# Fitting a nanobody to a RelE/ParE family toxin

A site that combines a helix, a loop and a strand poses a mixed chemical problem: a binder has to cover exposed hydrophobic side chains without leaving the polar groups around them buried and unpaired. The site here belonged to a type II toxin-antitoxin system RelE/ParE family toxin from Reichenbachiella. All structures and outcomes below were computed rather than measured, so real binding may differ.

Target sequence: MAKQVIWTNTAREERQKILEKYFKRDGHKNECKKLAFLIRSNVKFLSNYNFAGIESSYSGMRETTCGSCTLFYKIRNSSLTITGIFENRSKK

Starting nanobody: QVQLQESGGGLVQPGGSLTLSCAASGYNFIIYATGWFRQAPGKENEGVAAISSKSGRTTYADSVKGRFTISRDNAKDTVYLRMNSLKPEDTAIYYCASDVRDRSTGKYPIYWGQGTQVTVSS

Here is the predicted structure of the unmutated complex.
Amino acid sequence: MAKQVIWTNTAREERQKILEKYFKRDGHKNECKKLAFLIRSNVKFLSNYNFAGIESSYSGMRETTCGSCTLFYKIRNSSLTITGIFENRSKK
Amino acid sequence: QVQLQESGGGLVQPGGSLTLSCAASGYNFIIYATGWFRQAPGKENEGVAAISSKSGRTTYADSVKGRFTISRDNAKDTVYLRMNSLKPEDTAIYYCASDVRDRSTGKYPIYWGQGTQVTVSS
Repeated sequence: MAKQVIWTNTAREERQKILEKYFKRDGHKNECKKLAFLIRSNVKFLSNYNFAGIESSYSGMRETTCGSCTLFYKIRNSSLTITGIFENRSKK
Repeated sequence: QVQLQESGGGLVQPGGSLTLSCAASGYNFIIYATGWFRQAPGKENEGVAAISSKSGRTTYADSVKGRFTISRDNAKDTVYLRMNSLKPEDTAIYYCASDVRDRSTGKYPIYWGQGTQVTVSS
């Protein structure tokens, strides 16, 4: 059973800013669509990931790479909370 | 790094069976969980089944409960999806994905396979 996905207000704003940046950057709408798809896919994976997250929630926030971005989240028994998303800056 | 390779897709008649495999390869990684996902033409990606590598606990989408079984073989780093009583609505590209700890970087990436086509048609 998939967990309820919750985006914090902050994380939703961060996601929107990143997607708007990609949409405007080069006029290449495909890169924005690819990133949005990857975010949705990874969030869907995490929402179906039932068991290993209990220990990590005690150790702090978890992260995963998501294309050119990093997604921050917490997994609980019935919910997945996305607490942040940031563009990776090490690639130039 | 980790690569995931799906196999076992194909064309099958309604009521038939297929078993998909998701083999992981690479070095310096620990797999925590693997899931099967599917995407039919024009539809959103949906979760089908998932298994925890440590506990062996499984979850299934309601639409496949009783028909599909996820399992793993730790010795081969391979996860299986046995699909019985297949229906035309099961037609999709099936992807596996794994939550992984990369021991060389200490990061927790999710790796996705390339997908394998399952077509259920008379």

Numbering runs sequentially along each chain and follows no antibody scheme. Each design was made from the best one so far, called the template.

In the starting model, binder F37, A97, D99 and I110 gathered around F45 of the target helix. Binder W112 lay against target S41 and hydrogen-bonded to target N42, while CDR2 met the target loop and CDR3 reached the strand.

## CDR3 along the target strand and helix

The first design changed F to Y at position 29, K to Q at position 107 and Y to N at position 108. Only Y108 had held a steady contact, a backbone hydrogen bond to target T64. Given these mutations, the binder was predicted to bind better, and it became the template. N108 kept that bond and added a backbone-to-backbone bond with target T65. Q107 also rested against T65, binder A50 met target F51, and Y29 still had no steady partner. Closer pairing with the strand probably helped, though no mutation was isolated here.

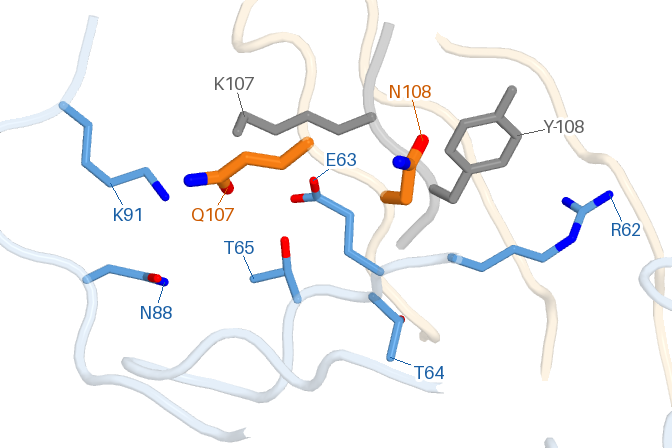
Y to N at position 108 and K to Q at position 107 near target E63, T64 and T65, with old side chains gray, new ones orange and target residues blue. These views use one predicted model apiece and draw its polar contacts as dashes; the text goes by what most predictions agree on, which may be fewer bonds.

Next came I to F at position 51 and N to D at position 108. Binder I51 had only grazed target F51, while N108 had bonded to target T64 and T65. The sequence containing both mutations bound more loosely in the model and was dropped. The new phenylalanine remained marginal, and D108 kept the T64 bond but lost the one to T65. A carboxylate near target E63 may have been unfavorable, although position 51 could also have contributed.

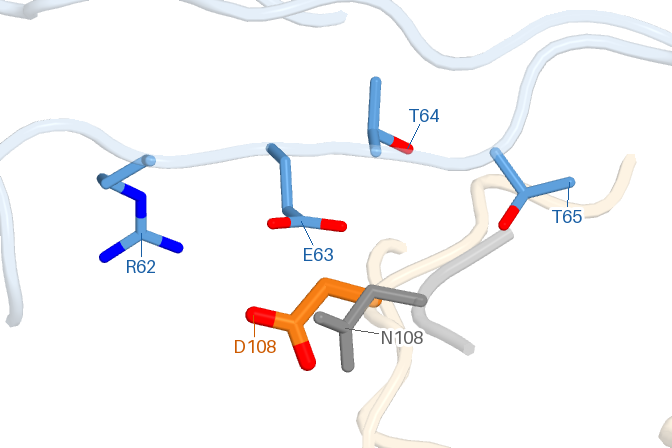
N to D at position 108, beside target R62, E63, T64 and T65.

Another design combined S to F at position 55, N to E at position 108 and I to L at position 110. S55 had hydrogen-bonded to target E55, N108 had held the strand, and I110 had nestled against target N42, F45 and L46. Owing to these mutations, the predicted complex weakened greatly. No reliable binding arrangement emerged, so contacts could not show which change was responsible.

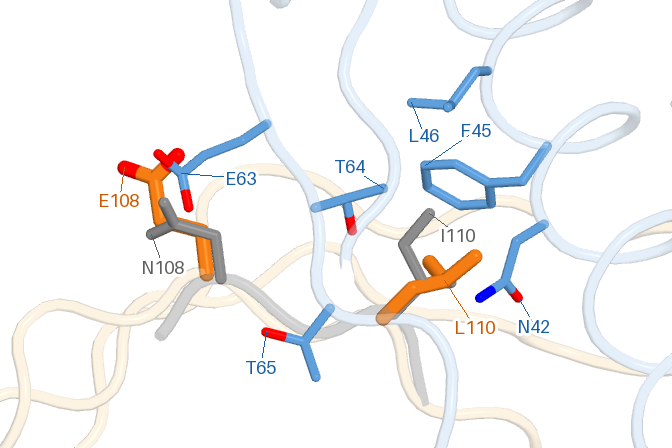
I to L at position 110 and N to E at position 108, overlaid on the template's pose near target F45, L46 and T64.

D to L at position 99 was then paired with I to V at position 110. Both old residues had touched target F45, with I110 also reaching N42 and L46. This variant was expected to bind more weakly than the template, which stayed in place. L99 contacted target F45, Y49 and M61, but V110 no longer reached L46. Shortening the side chain at 110 may have cost more than the leucine supplied.

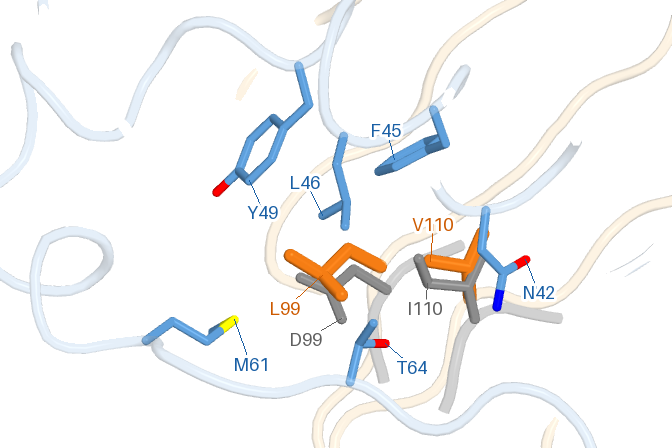
I to V at position 110 and D to L at position 99, with target F45, L46, Y49 and M61.

A single mutation, P to L at position 109, replaced a residue that had only skimmed target T64 and T65. Predicted recognition was about equal to the template's, and the mutation was not kept. L109 settled against target T65 while binder Q107 lost its contact there, suggesting an even trade.

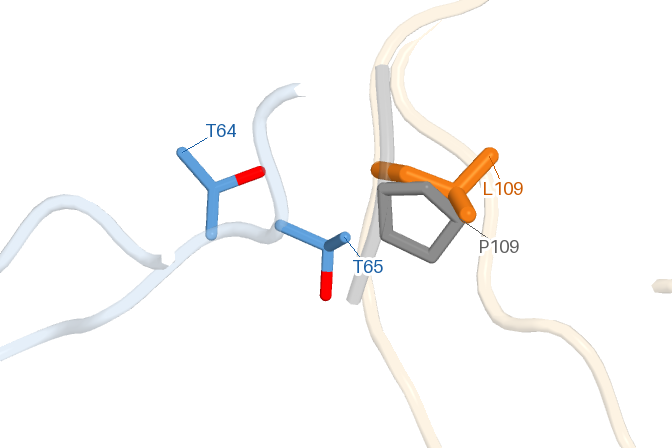
P to L at position 109, next to target T64 and T65.

The following design carried A to L at position 33, P to A at position 109 and I to W at position 110. A33 had touched target F51, P109 had brushed the strand, and I110 had sat against the helix. With these mutations, the binder was predicted to bind far worse and could not be placed with confidence. Tryptophan may have been too bulky for the space at 110, but the other changes could not be excluded.

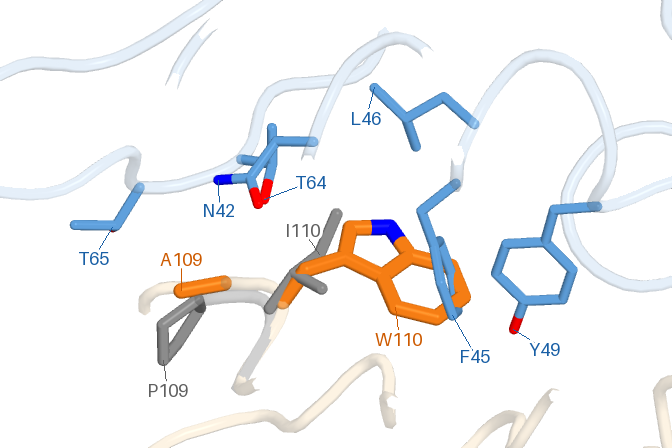
I to W at position 110 and P to A at position 109, overlaid on the template's pose near target N42, F45, L46 and T65.

P to H at position 109 again replaced the proline lying loosely by target T64 and T65. The sequence containing histidine bound more tightly in the model and became the template. H109 hydrogen-bonded to target T65, and binder N108 gained contacts along the strand, including a bond to the backbone of target E63. Since leucine had made little difference, a polar partner for the threonine seemed more useful than bulk alone.

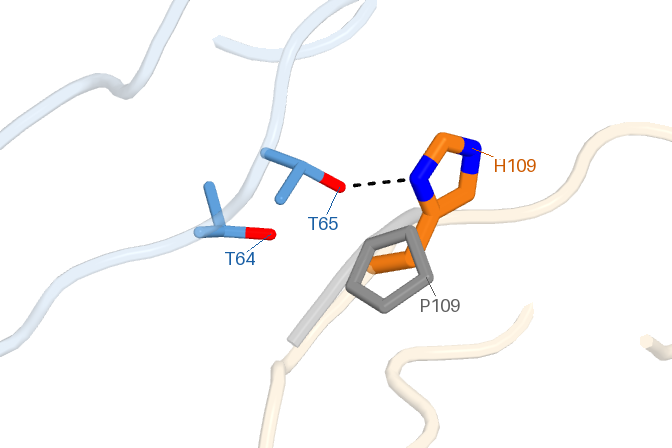
P to H at position 109, next to target T64 and T65.

## Around the end of the target helix and its loop

In CDR2, A to I at position 50 enlarged a residue that had touched target F51. Owing to this mutation, the modelled complex strengthened, and I50 was carried forward. It spanned target N48, F51 and A52, while binder E44 gained a salt bridge to target K44. The larger hydrophobic side chain probably filled space that a methyl group had left open.

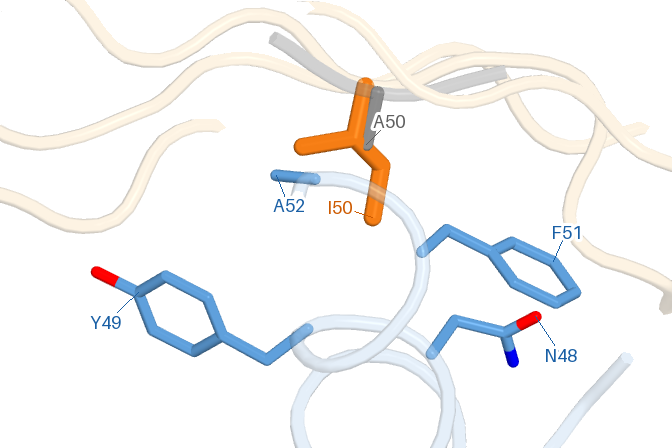
A to I at position 50, among target N48, Y49, F51 and A52.

The next design changed N to D at position 28 and D to V at position 99. N28 had made no lasting contact, whereas D99 had lain against target F45 and Y49 and hydrogen-bonded to the tyrosine. The variant was expected to bind more tightly than the template and replaced it.

V99 contacted target F45 and A52, and the binder shifted. Its I50 exchanged target F51 for Y49, its Q107 bonded to target E63, and its N108 switched a hydrogen bond from the backbone of target E63 to that of A52. Removing a charge from an aromatic patch was a plausible benefit, though D28, still without steady contact, was not tested separately.

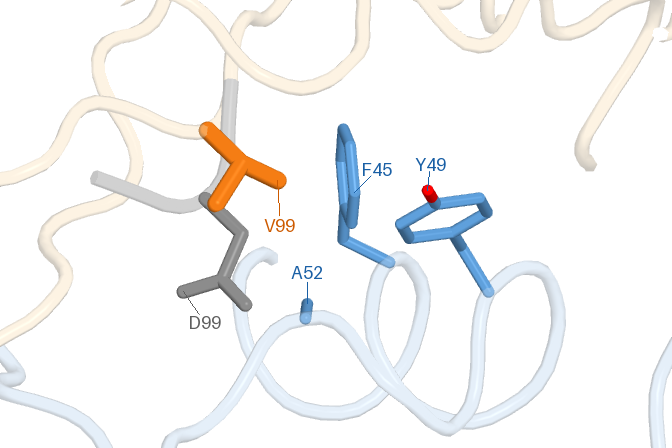
D to V at position 99, with target F45, Y49 and A52.

N to Y at position 108 restored the starting residue. The asparagine had linked the target's loop and strand, touching I54 and hydrogen-bonding with A52, T64 and T65. Predicted recognition was far poorer than in the template. The binder shifted, and Y108 lay against target F51 and A52 with a backbone bond to G53, having lost the strand. The ring apparently did not fit where the small amide had.

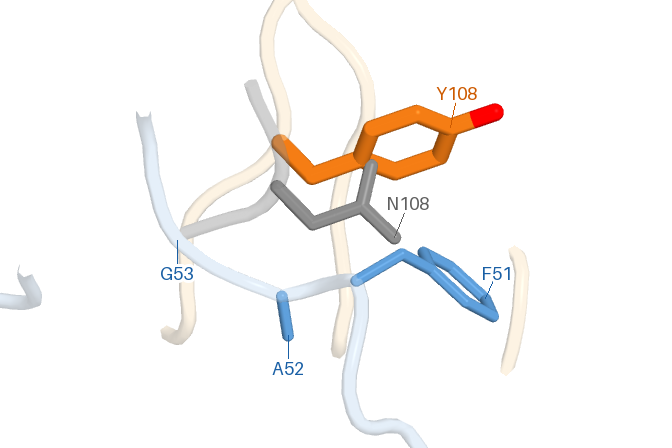
N to Y at position 108 near target F51, A52 and G53, with the template binder overlaid on the new pose.

In CDR1, Y to I at position 32 altered a residue that by then only brushed target Y49. Given this mutation, the binder was predicted to bind about as before, and the template kept its tyrosine. I32 was equally peripheral, which probably explained the indifference despite some added CDR3 contacts.

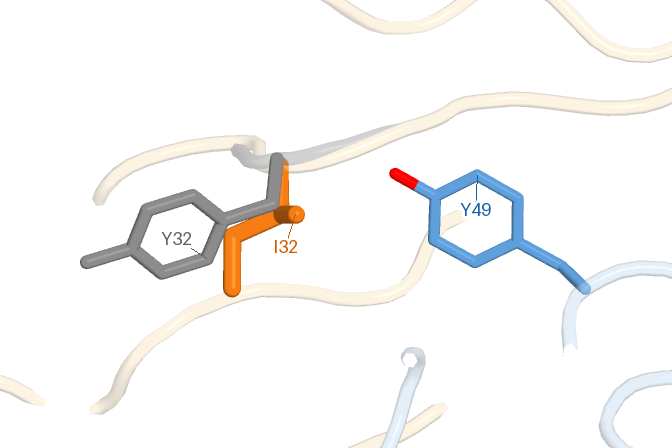
Y to I at position 32, beside target Y49.

## CDR3 between target F45 and the strand

A to V at position 97 added bulk to a residue already touching target F45. The sequence containing valine bound more loosely in the model and was set aside. V97 still met F45. Elsewhere, binder N45 lost target K44, while binder V99 and H109 gained interactions with target Y49 and T65, respectively. These contacts gave no clear explanation, though a branched side chain may have crowded the phenylalanine.

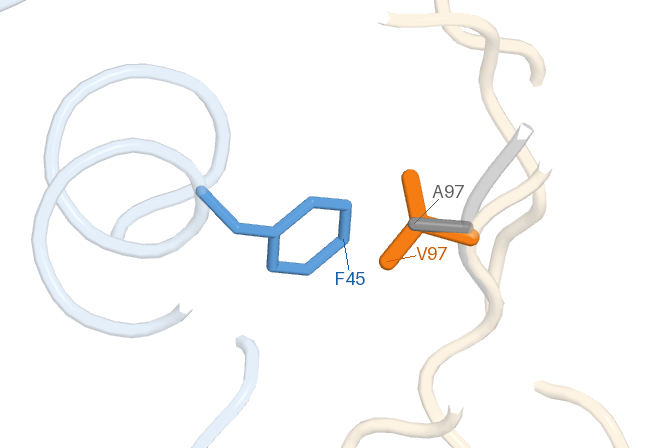
A to V at position 97, against target F45.

N to L at position 108 put a similarly sized hydrocarbon in place of the amide that had bonded to the backbone of target A52. Owing to this mutation, the predicted complex weakened. L108 kept both backbone bonds to the strand and touched target A52, G53 and I54, but the A52 hydrogen bond disappeared, and binder I110 lost target L46. The position seemed to reward hydrogen bonding as well as compact size.

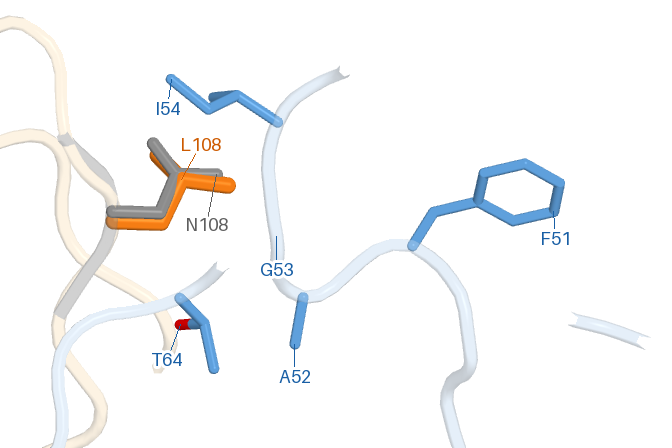
N to L at position 108, with target A52, G53, I54 and T64.

G to Y at position 106 came together with I to F at position 110. G106 had grazed target I54, and I110 had contacted target N42, F45 and L46. This variant was expected to bind far more weakly than the template. Y106 stayed marginal, while F110 kept the helix contacts and added target A52 and T64. However, binder F37, N45 and I50 lost target N48, K44 and M1, respectively. The larger ring may have gained local contact by prying apart the rest of the interface, though losing a flexible glycine could also have mattered.

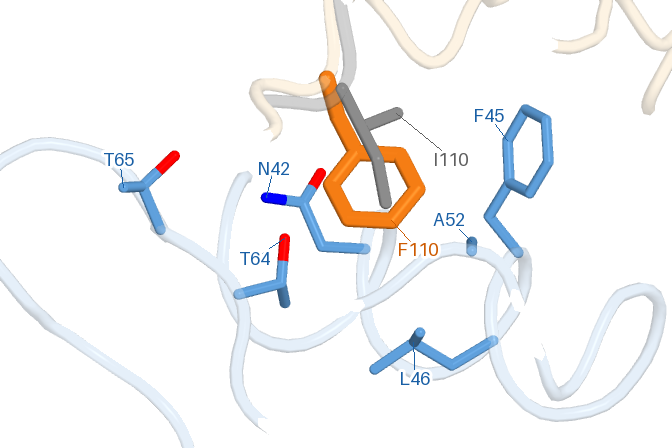
I to F at position 110, among target N42, F45, L46, A52 and T64.

Another design made V to W at position 99, Q to K at position 107 and I to R at position 110. V99 and I110 had both contacted target F45, and Q107 had bonded to target E63. Predicted recognition was far poorer than in the template, with no dependable placement of the binder. Extra bulk and a buried charge near F45 were plausible causes, but there were no contacts to check them against.

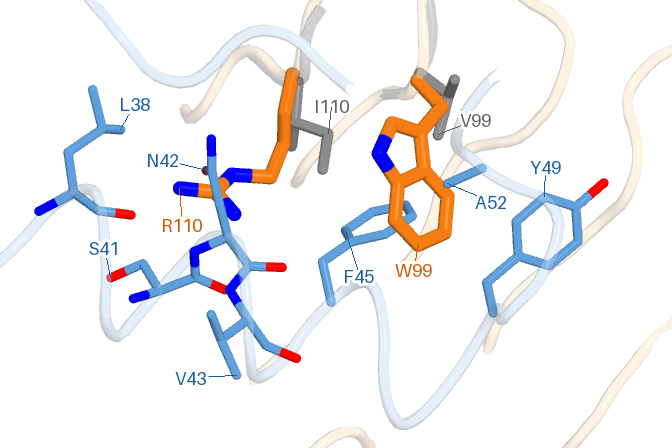
I to R at position 110 and V to W at position 99, overlaid on the template's pose near target N42, F45, Y49 and A52.

## The CDR2 rim together with CDR3

S to I at position 52 was combined with Q to L at position 107 and N to W at position 108. S52 had skimmed target Y49, Q107 had bonded to target E63, and N108 had bridged loop and strand. Given these mutations, the binder was predicted to bind far worse. I52 made fuller contact with Y49, but L107 lost the E63 bond. W108 touched target G53 and I54 and kept the T65 backbone pairing, without the bonds to A52 and T64. The lost polar interactions probably outweighed the added hydrophobic surface.

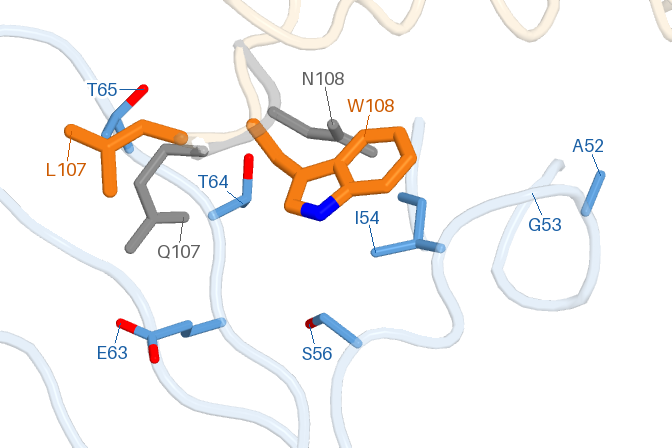
N to W at position 108 and Q to L at position 107, with target G53, I54, E63 and T65.

S to K at position 52, T to R at position 59 and I to W at position 110 were also tried together. S52 and T59 had lightly touched target Y49 and M1, respectively, while I110 had rested on the helix. The sequence containing these mutations was predicted to bind far more loosely, and its position on the target was uncertain. That agreed with the earlier design carrying W110, although the new positive charges might have contributed.

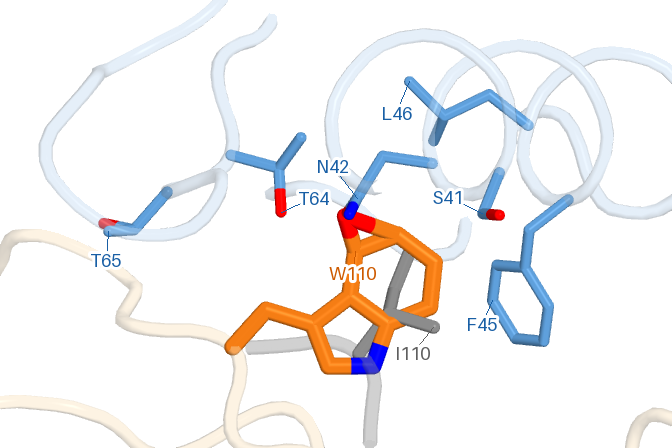
I to W at position 110, overlaid on the template's pose near target N42, F45, L46 and T64.

## The whole interface

The best design was the template formed by adding D28 and V99 to the earlier Y29, I50, Q107, N108 and H109. It was predicted to bind far better than the starting nanobody, with a confidently modelled interface.

Final sequence: QVQLQESGGGLVQPGGSLTLSCAASGYDYIIYATGWFRQAPGKENEGVAIISSKSGRTTYADSVKGRFTISRDNAKDTVYLRMNSLKPEDTAIYYCASVVRDRSTGQNHIYWGQGTQVTVSS

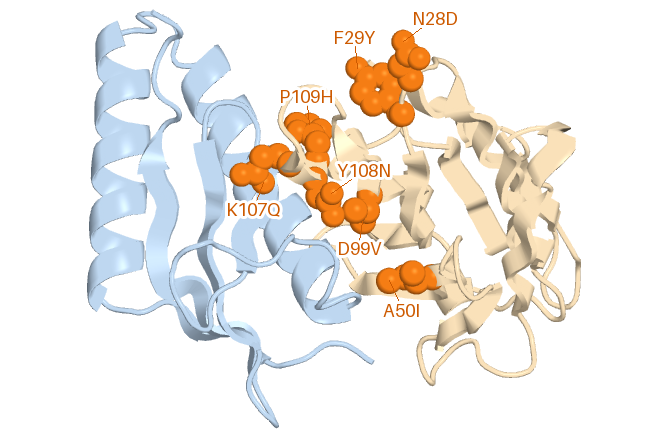
The final complex, with the target pale blue, the binder pale orange and side chains that differ from the start as orange spheres.

At the helix, the predictions favored a close hydrophobic fit around target F45, made by binder F37, A97, V99, I110 and W112. Position 97 did better small, and valine suited 99. Every design that replaced I110 fared worse, although each carried other mutations too. Binder F37 and W112 were never varied. Nearby, isoleucine at binder position 50 covered target M1, N48 and Y49.

Along the target strand and loop, the predictions favored hydrogen-bonding side chains: a compact, neutral asparagine at binder position 108, histidine at 109 beside target T65 and, less certainly, glutamine at 107 facing target E63. They argued against aromatic, acidic or purely hydrophobic replacements at 108, and against large rings or charges in the binder's CDR3 positions around target F45.